An arginine on an exposed loop is the most distinctive residue of this site, its positive charge set close to a glutamate on a neighbouring helix. It belongs to a protein target listed as UDP-glucose, whose sequence here may be a single domain. The binder was an antibody Fv with a heavy chain (HC) and a light chain (LC). All structures and outcomes below were predicted by a model, and none was measured.

Target sequence: MAPVQVKKICCIGAGYVGGPTCAVIALKCPDIQVTIVDLNQARVDAWNSPDFALPIYEPGLVDVVKEARGRNLFFSTDVDKGIQEADLIFVSVNTPTKKSGVGAGLLLT

Starting antibody: VH: DVQLQESGPGLVKPSQSLSLTCTVTGYSKIDDYNWNWIRQFPGNELEWMGYISLLGRIHYNPSLKSRISITRDTSKNQFFLQLNPVTTEDTATYYCARESGYIGGLAYWGQGTLVTVSA VL: DIKMTQSPSLMSASPGEKVTMTCSASSSLRVVYWYQQKPRSSPKPWIYLTSNLVSGVPARFSGSGSGTSYSLTISSMEAEDAATYYCQQRNSFPDTFGAGTKLEIK

Predicted complex (target, then binder):
């Protein structure tokens, strides 16, 4: 029995929930390429900042991004390309609260 | 600037252990970056051997999994490679390299050290 | 393992010629990395994330590609560009390198 292999994940939403959550997925699953997409260019630029001026403060998050960014963690505004290339799409729509999963969903491609 | 220097024996006998040290100098601390071992065979083929991350996570090339160990010592600002046992097929130039969290590649390489495995 | 195939293995170019070398992957990738290596020296990072030049790399170099097909281009060959160029994928463990393209000056 051959398991289905997920090699590319697209996370829609680089906000308060999607950014940290999908960054940790990239860290924990180094064989999976994780692309976090968001239309907000300023937010994507902050996630890509050379000095790790991330748009969200969370203890340990900078170290996660330091380990995985550029290897198997990517941030992009090209939502269509991210979706087209993904084996699995994690939808993390932004909410005004910390509650993860309110708008999160799973869409297989 | 960061400097990496490989050190260890240049000649190792088959069936014995290869041990290399990468000494890191400059303002680059071992627990702030990801560190890799790469080797280059006499025919110039490059092989990634494995890495140890800033968080202490370790990943090995599966082709070496039963023989390789990568460790670090943050107090000495060093990380280490052990390959045991070795054969003549392990003759290569061994490099240590630091990743860059910004560019995502192998940004700094040591000068390399040739290790010959020969009876 | 993802196999990286570089072509050609050896090429020559006269000063001023445009040079293009390719790197193909056995599986689709997001990005590749390129390294320049001269004799008796360690590899140097050259192009990162497919198309970005490492600081200090001359503007005549460029990188492009997506999916399984990537290339490094020199718009106008100079003698100092003679070297071996390696592509690398880091998308999936283990990291893998191509066998290299050796570029010589005519």
């Amino acid at each position: 029995m051959a398991p289905v292999q997920v090699k590319k994940i697209c996370c829609i939403g680089a906000g308060y929930v999607g950014g940290p959550t999908c960054a940790v997925i990239a860290l924990k699953c180094p064989d999976i390429q994780v692309t976090i997409v968001d239309l907000n260019q300023a937010r994507v630029d902050a996630w890509n900042s050379p000095d790790f001026a991330l748009p969200i403060y969370e203890p340990g998050l900078v170290d996660v991004v330091k380990e995985a960014r550029g290897r198997n963690l990517f941030f992009s505004t090209d939502v269509d390309k991210g979706i087209q290339e993904a084996d699995l799409i994690f939808v993390s729509v932004n909410t005004p609260t910390k509650k993860s999963g309110v708008g999160a969903g799973l869409l297989l491609t | 600037d960061v400097q990496l220097q490989e050190s260890g024996p240049g000649l190792v006998k088959p069936s014995q252990s290869l041990s290399l040290t990468c000494t890191v100098t400059g303002y680059s601390k071992i627990d702030d970056y990801n560190w890799n071992w790469i080797r280059q065979f006499p025919g110039n083929e490059l092989e990634w051997m494995g890495y140890i991350s800033l968080l202490g996570r370790i990943h090995y090339n599966p082709s070496l999994k039963s023989r390789i160990s990568i460790t670090r010592d943050t107090s000495k600002n060093q990380f280490f490679l052990q390959l045991n046992p070795v054969t003549t097929e392990d003759t290569a130039t061994y490099y240590c390299a630091r990743e860059s969290g910004y560019i995502g590649g192998l940004a700094y390489w040591g000068q390399g050290t040739l290790v010959t495995v020969s009876a | 393992d993802i196999k990286m195939t570089q072509s050609p293995s050896l090429m020559s170019a006269s000063p001023g010629e445009k040079v293009t070398m390719t790197c193909s992957a056995s599986s689709s990738l997001r990005v590749v990395y390129w390294y320049q290596q001269k004799p008796r020296s360690s590899p140097k990072p050259w192009i990162y994330l497919t198309s970005n030049l490492v600081s200090g790399v001359p503007a005549r170099f460029s990188g492009s590609g997506s999916g399984t097909s990537y290339s490094l281009t020199i718009s106008s060959m100079e003698a100092e560009d003679a070297a071996t160029y390696y592509c690398q994928q880091r998308n999936s463990f283990p990291d893998t390198f191509g066998a290299g393209t050796k570029l010589e000056i005519k």

Numbering runs sequentially along each chain. Antibody residues carry an HC or LC prefix, and the rest belong to the target.

The arginine is R71 and the glutamate E67. At the start, HC CDR-H2 lay against the helical residues L27, D63, K66 and E67, while LC CDR-L1 reached the strand residues K8, Q33 and F74. Both chains met R71. Each step mutated the best design so far and was compared with it.

## Step 1: HC 55 and 57

HC L55→E/R57→G was predicted to be strongly deleterious. HC L55 had rested against L27 and D63, while HC R57 formed a salt bridge with E67 and a hydrogen bond to the L27 backbone. The variant could not be placed reliably on the target. Adding an acid beside D63 while removing the positive partner of E67 plausibly made this loop a poor match for an acidic helix.

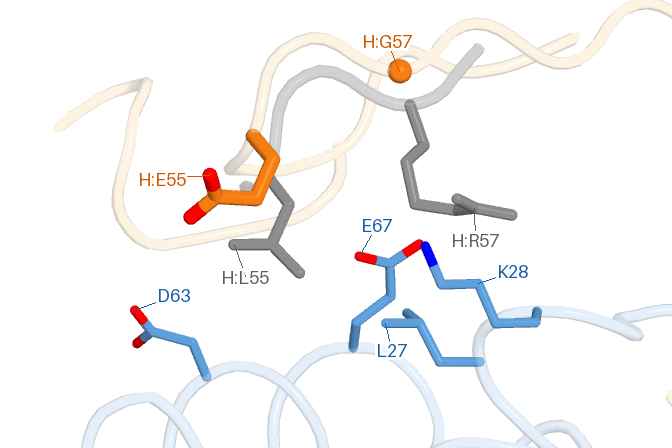
HC L55→E/R57→G laid onto the earlier pose near L27, K28, D63 and E67, with old side chains gray, new ones orange and target residues blue. Here and below, any dashes link polar atoms that lie close in one sampled model; only those that persist from model to model count as bonds in the text.

## Step 2: HC 102 and 104

HC Y102→E/G104→P was predicted to improve binding, and both mutations were carried forward. In CDR-H3, the tyrosine had leaned on P50, which the glutamate only grazed. The proline, like the glycine before it, brushed G70. Nearby, HC S100 gained a hydrogen bond to the K66 backbone. Proline restricts backbone motion and may have steadied the loop, but neither mutation was tested alone.

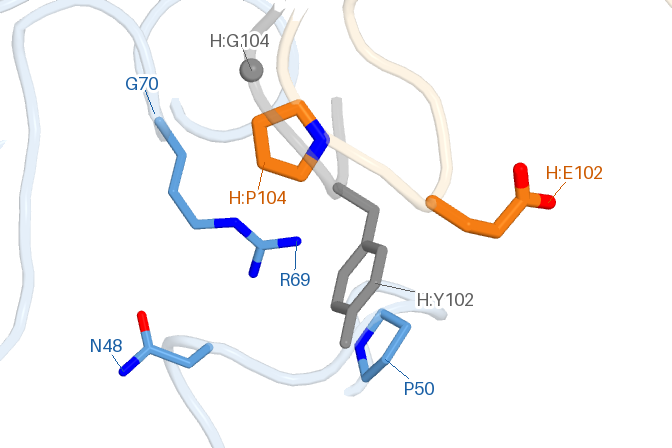
HC Y102→E/G104→P with target residues N48, P50, R69 and G70.

## Step 3: HC 53 and LC 31

With HC S53→W and LC V31→L, predicted binding was greatly reduced. The small serine had sat against E67 and hydrogen-bonded to it, and the valine had touched F74. No dependable pose emerged for the variant. Tryptophan may simply have been too large for the space beside E67, although the leucine could have contributed.

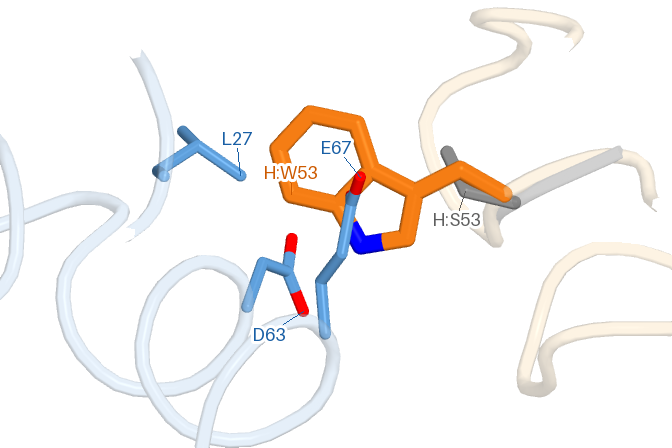
HC S53→W laid onto the earlier pose beside L27, D63 and E67.

## Step 4: LC 30 and 91

LC R30→A/N91→Q was superior by the score and became the best design so far. The arginine in CDR-L1 had touched Q33 and F74, hydrogen-bonded to T35 and paired with E85, but it also lay near the positive K81. Alanine kept only the F74 contact. In CDR-L3, glutamine preserved the asparagine's hydrogen bond to Q33, while LC R90 stopped pressing against R71.

Relief from repulsion by K81 may have outweighed the lost bonds, though the longer glutamine could also be responsible.

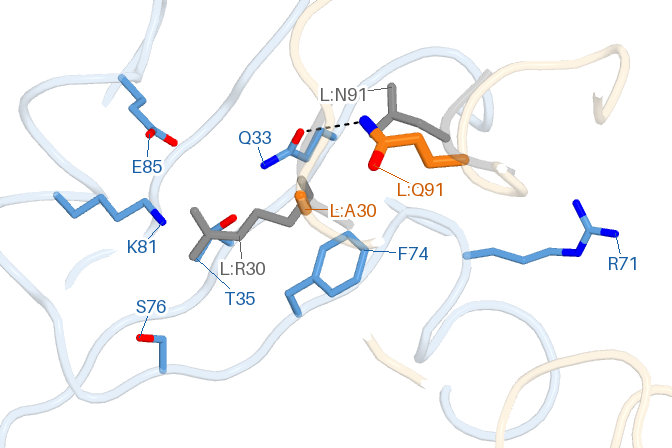
LC R30→A/N91→Q with Q33, T35, R71, F74, K81 and E85 among the target residues drawn.

## Step 5: HC 54 and LC 29

HC L54→Y with LC L29→F was predicted to be very harmful. HC L54 had nestled against D63, K66 and E67, whereas LC L29 hardly reached Q33. With both aromatic rings in place, the model found no trustworthy binding arrangement. The tyrosine may have crowded the helix, or the phenylalanine may have distorted its own loop.

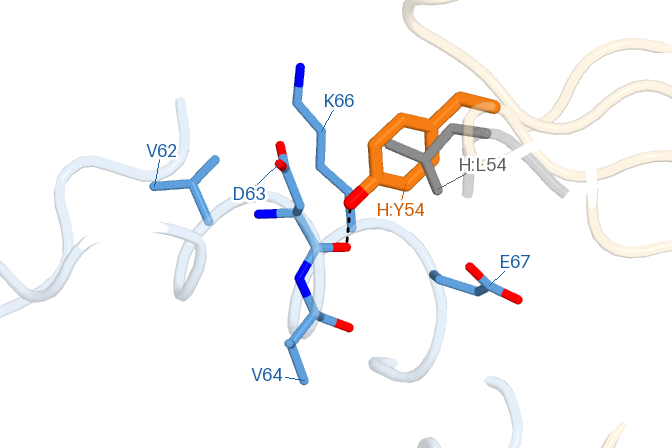
HC L54→Y beside V62, D63, V64, K66 and E67.

## Step 6: LC 90

The single mutation LC R90→I was predicted to be beneficial and was kept. The CDR-L3 arginine had made a backbone hydrogen bond to R71, but also brought its own positive charge close to that residue. Isoleucine retained the bond, removed the charge and settled against R71, while HC H59 slipped away from P30.

Here the credit belongs to one mutation. An arginine has a hydrocarbon stem beneath its charged tip, so a nonpolar neighbour can lie along it without repulsion, which probably explains the gain.

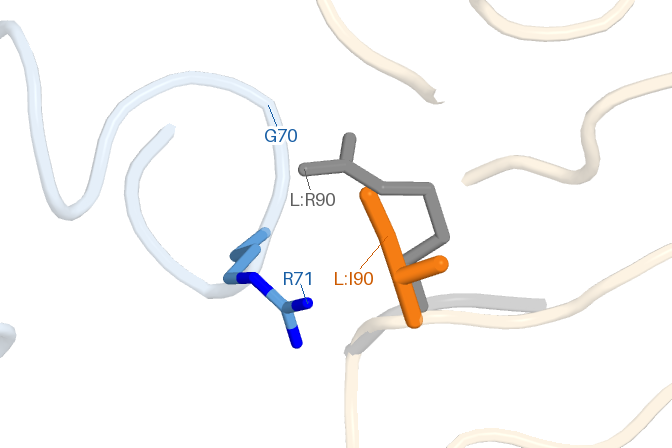
LC R90→I next to G70 and R71.

## Step 7: HC 53 and 101

HC S53→K/G101→I was far inferior by the score. The serine's hydrogen bond partner had been E67, and the CDR-H3 glycine had only skimmed P50, F52 and R69. The variant's position on the target was too uncertain to interpret. Lysine might seem a natural partner for E67, but this result and step 3 both suggest limited room at HC 53. In each case, a second mutation clouded the attribution.

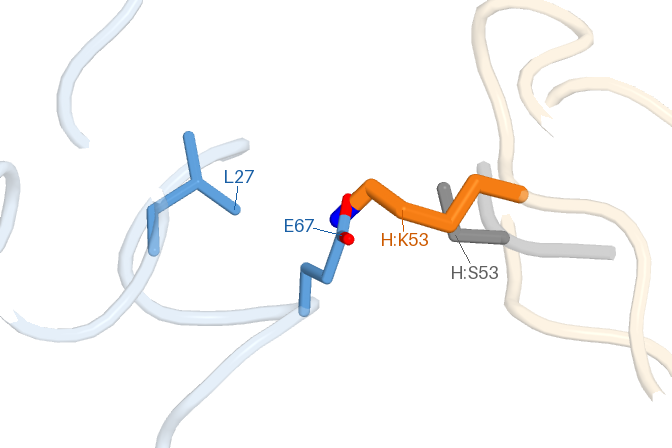
HC S53→K laid onto the earlier pose near L27 and E67.

## Step 8: HC 51 and 101

HC Y51→S/G101→H was predicted to impair binding. The tyrosine had lain against R71, and serine made no lasting contact with the target. Histidine reached F52 and K66 and formed a backbone hydrogen bond with R69. HC D32 also gained a salt bridge to K66, though it approached the like-charged D63. These additions may not have repaid the loss of the ring beside R71, or the loop may have needed its glycine.

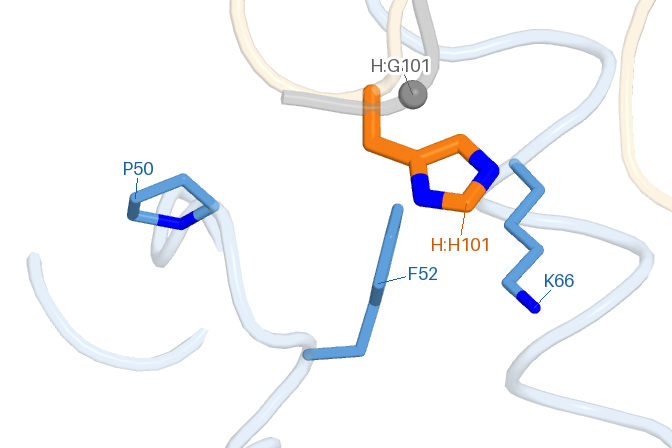
HC G101→H with P50, F52 and K66.

## Step 9: HC 54 and 99

Predicted binding was sharply reduced by HC L54→P/E99→L. Proline touched D63 but lost the leucine's contacts with K66 and E67. In CDR-H3, replacing the glutamate removed a salt bridge to R71 and left no stable contact there. HC L55 also left L27 and HC P104 left G70, despite new bonds from HC D32 to K66 and HC Y51 to E67. Proline may have bent CDR-H2 unfavorably, and leucine offered nothing polar in place of the glutamate.

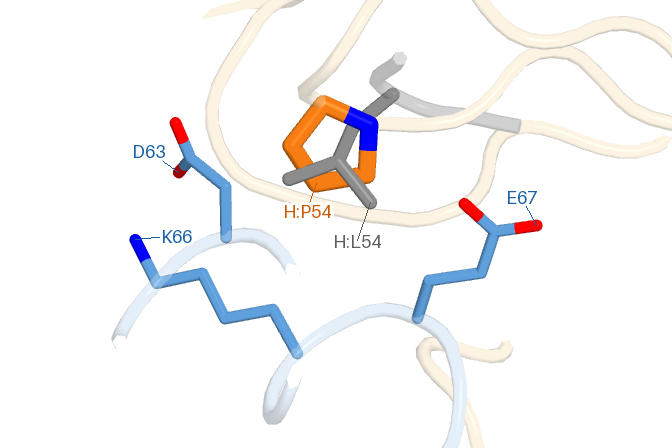
HC L54→P beside D63, K66 and E67.

## Step 10: HC 55 and LC 33

HC L55→W with LC Y33→F was predicted to be harmful. Tryptophan kept the leucine's contacts with L27 and D63, added V64 and hydrogen-bonded to E67. Phenylalanine, lacking the tyrosine hydroxyl, lost the hydrogen bond to the G70 backbone. Elsewhere, HC D32 paired with K66, but HC R57 loosened against E67, LC S28 lost its bond to K8 and LC F93 left R71. The bulky ring may have gained local contact by shifting the wider interface, and the missing hydroxyl may have added to the cost.

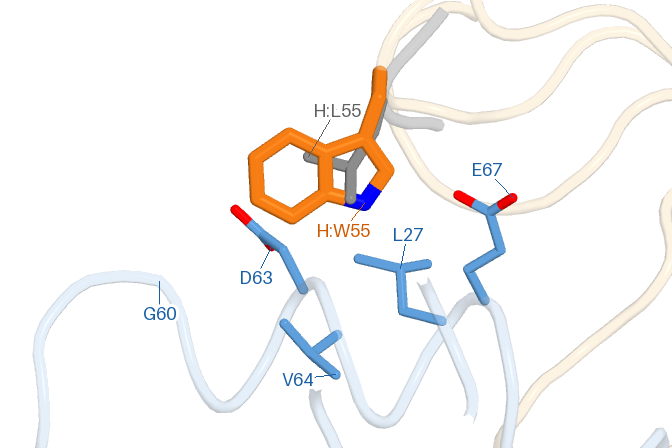
HC L55→W with L27, G60, D63, V64 and E67.

## Step 11: HC 54 and 99

HC L54→Q/E99→N was predicted to be neutral and was not adopted. Glutamine touched and hydrogen-bonded to D63, while asparagine gave up the R71 salt bridge and merely brushed K66. As in step 9, HC D32 paired with K66 and HC Y51 bonded to E67, and this time HC E102 lost contact with P50.

Both steps removed the same salt bridge, so its loss alone is unlikely to explain the earlier drop. A flexible side chain at HC 54, a polar one at HC 99, or both may have made the difference.

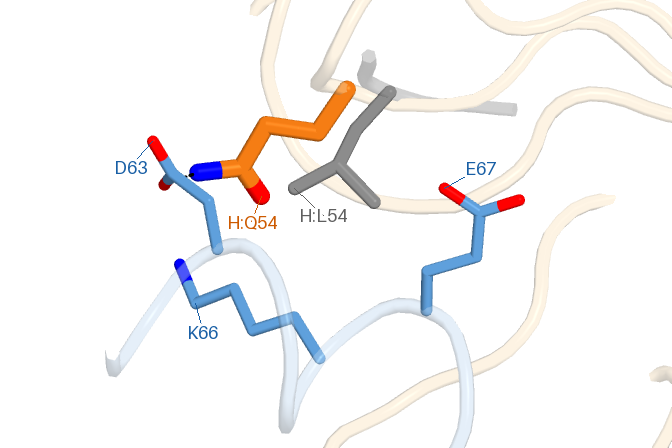
HC L54→Q near D63, K66 and E67.

## Step 12: HC 104

On its own, HC P104→K was inferior by the score. Proline had by now come to rest against G70. Lysine kept that contact and added a hydrogen bond to the K66 backbone, so the contacts do not explain the decline. Lost loop rigidity is one possibility, and extra positive charge near K66, R69 and R71 is another.

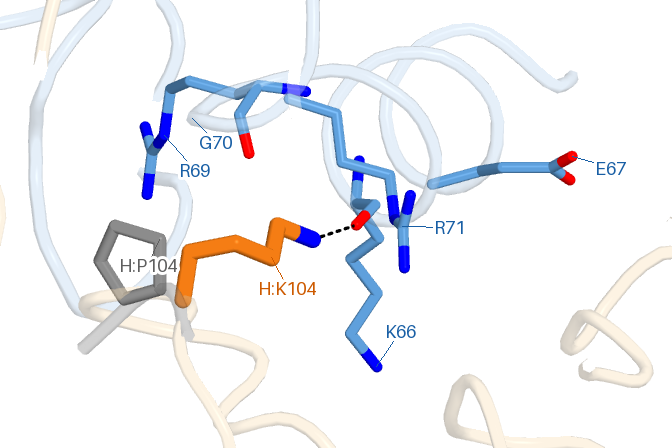
HC P104→K with K66, E67, R69, G70 and R71.

## Step 13: HC 101 and LC 28

HC G101→E with LC S28→T was predicted to impair binding severely. Glutamate pressed against F52, which glycine had only skimmed. Threonine touched K8 but lost the serine's hydrogen bond to it. These small contact changes hardly account for so large a drop. Isoleucine, histidine and glutamate at HC 101 had all appeared in losing pairs, which suggests, without proving, that the loop needed glycine's small size or flexibility.

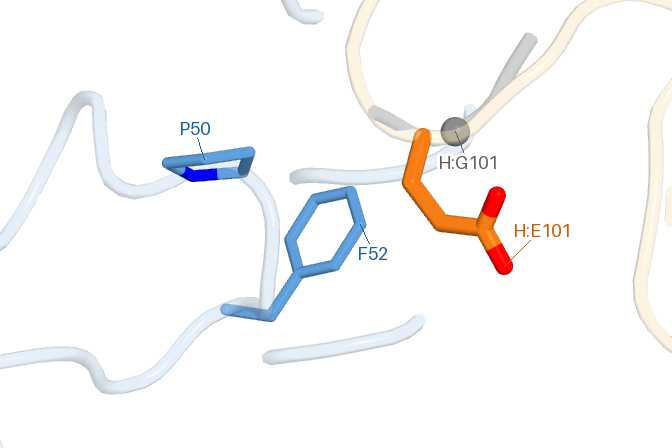
HC G101→E beside P50 and F52.

## Step 14: HC 59

HC H59→D left predicted binding essentially unchanged and was not kept. The histidine had been only loosely near P30, and aspartate made no persistent contact. Its neighbours rearranged: HC L55 gained contact and a backbone hydrogen bond with E67, while HC R57 shifted toward P30, away from L27 and K28, and sat less closely against E67. These exchanges apparently balanced out.

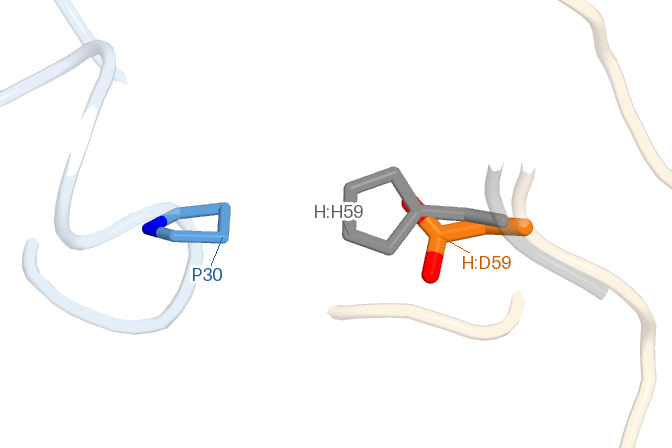
HC H59→D near P30.

## Step 15: HC 32 and LC 31

HC D32→E with LC V31→Q was predicted to be harmless, but offered no gain and was set aside. Either acid at HC 32 only grazed K66, and glutamine lay against F74 as valine had. LC 31 could apparently accommodate a longer side chain, which points tentatively to the tryptophan as the problem in step 3.

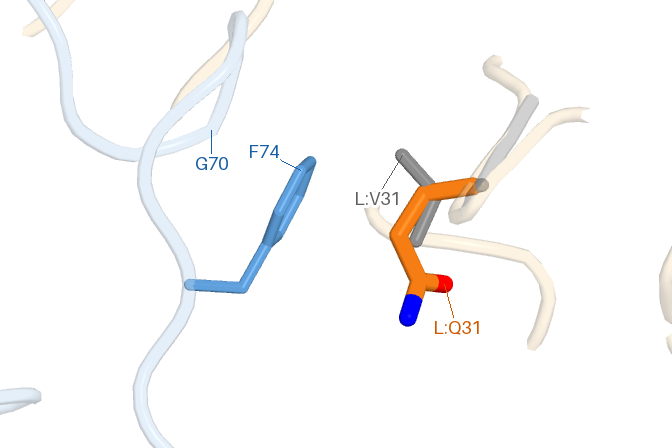
LC V31→Q with G70 and F74.

## The resulting design

The best design overall came from step 6 and combined HC Y102→E/G104→P with LC R30→A/R90→I/N91→Q. It was far superior to the start by the score, and its interface was predicted with confidence.

Final antibody: VH: DVQLQESGPGLVKPSQSLSLTCTVTGYSKIDDYNWNWIRQFPGNELEWMGYISLLGRIHYNPSLKSRISITRDTSKNQFFLQLNPVTTEDTATYYCARESGEIPGLAYWGQGTLVTVSA VL: DIKMTQSPSLMSASPGEKVTMTCSASSSLAVVYWYQQKPRSSPKPWIYLTSNLVSGVPARFSGSGSGTSYSLTISSMEAEDAATYYCQQIQSFPDTFGAGTKLEIK

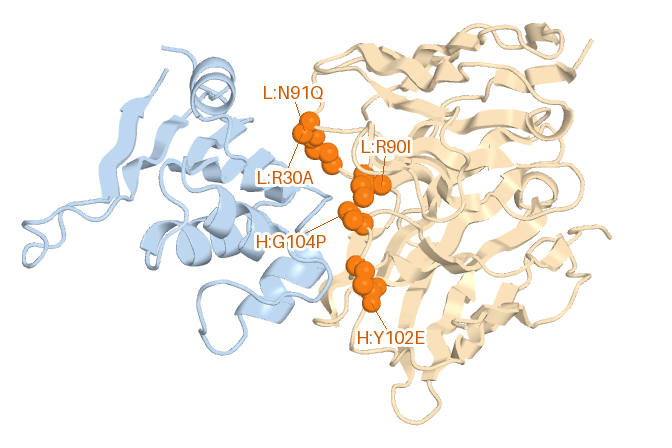
The whole final complex, with the target pale blue, the binder pale orange and side chains that differ from the start as orange spheres.

## What this target wants

The predictions favor surrounding R71 with aromatic, nonpolar and acidic side chains: HC Y51, LC F93 and LC I90 against it, and HC E99 and LC D95 as salt bridge partners. The clearest single lesson was to avoid arginine at LC 90. The HC 99 salt bridge appeared replaceable when HC 54 also became glutamine.

Along the helix bearing D63 and E67, the models favor a small hydrogen-bonding residue at HC 53, leucines at HC 54 and 55, and a positive HC 57. In CDR-H3, they favor glycine at HC 101 and proline over lysine at HC 104. On the light chain, the preferred design had a small, uncharged LC 30 beside F74, with LC S28, LC Y33 and LC Q91 hydrogen-bonding to K8, the G70 backbone and Q33.

Much of this rests on paired mutations, but the predictions argue against bulky replacements in CDR-H2, side chains at HC 101, and positive charge close to the target's basic residues without an acid to balance it. Extra contacts alone were a poor guide to better predicted binding.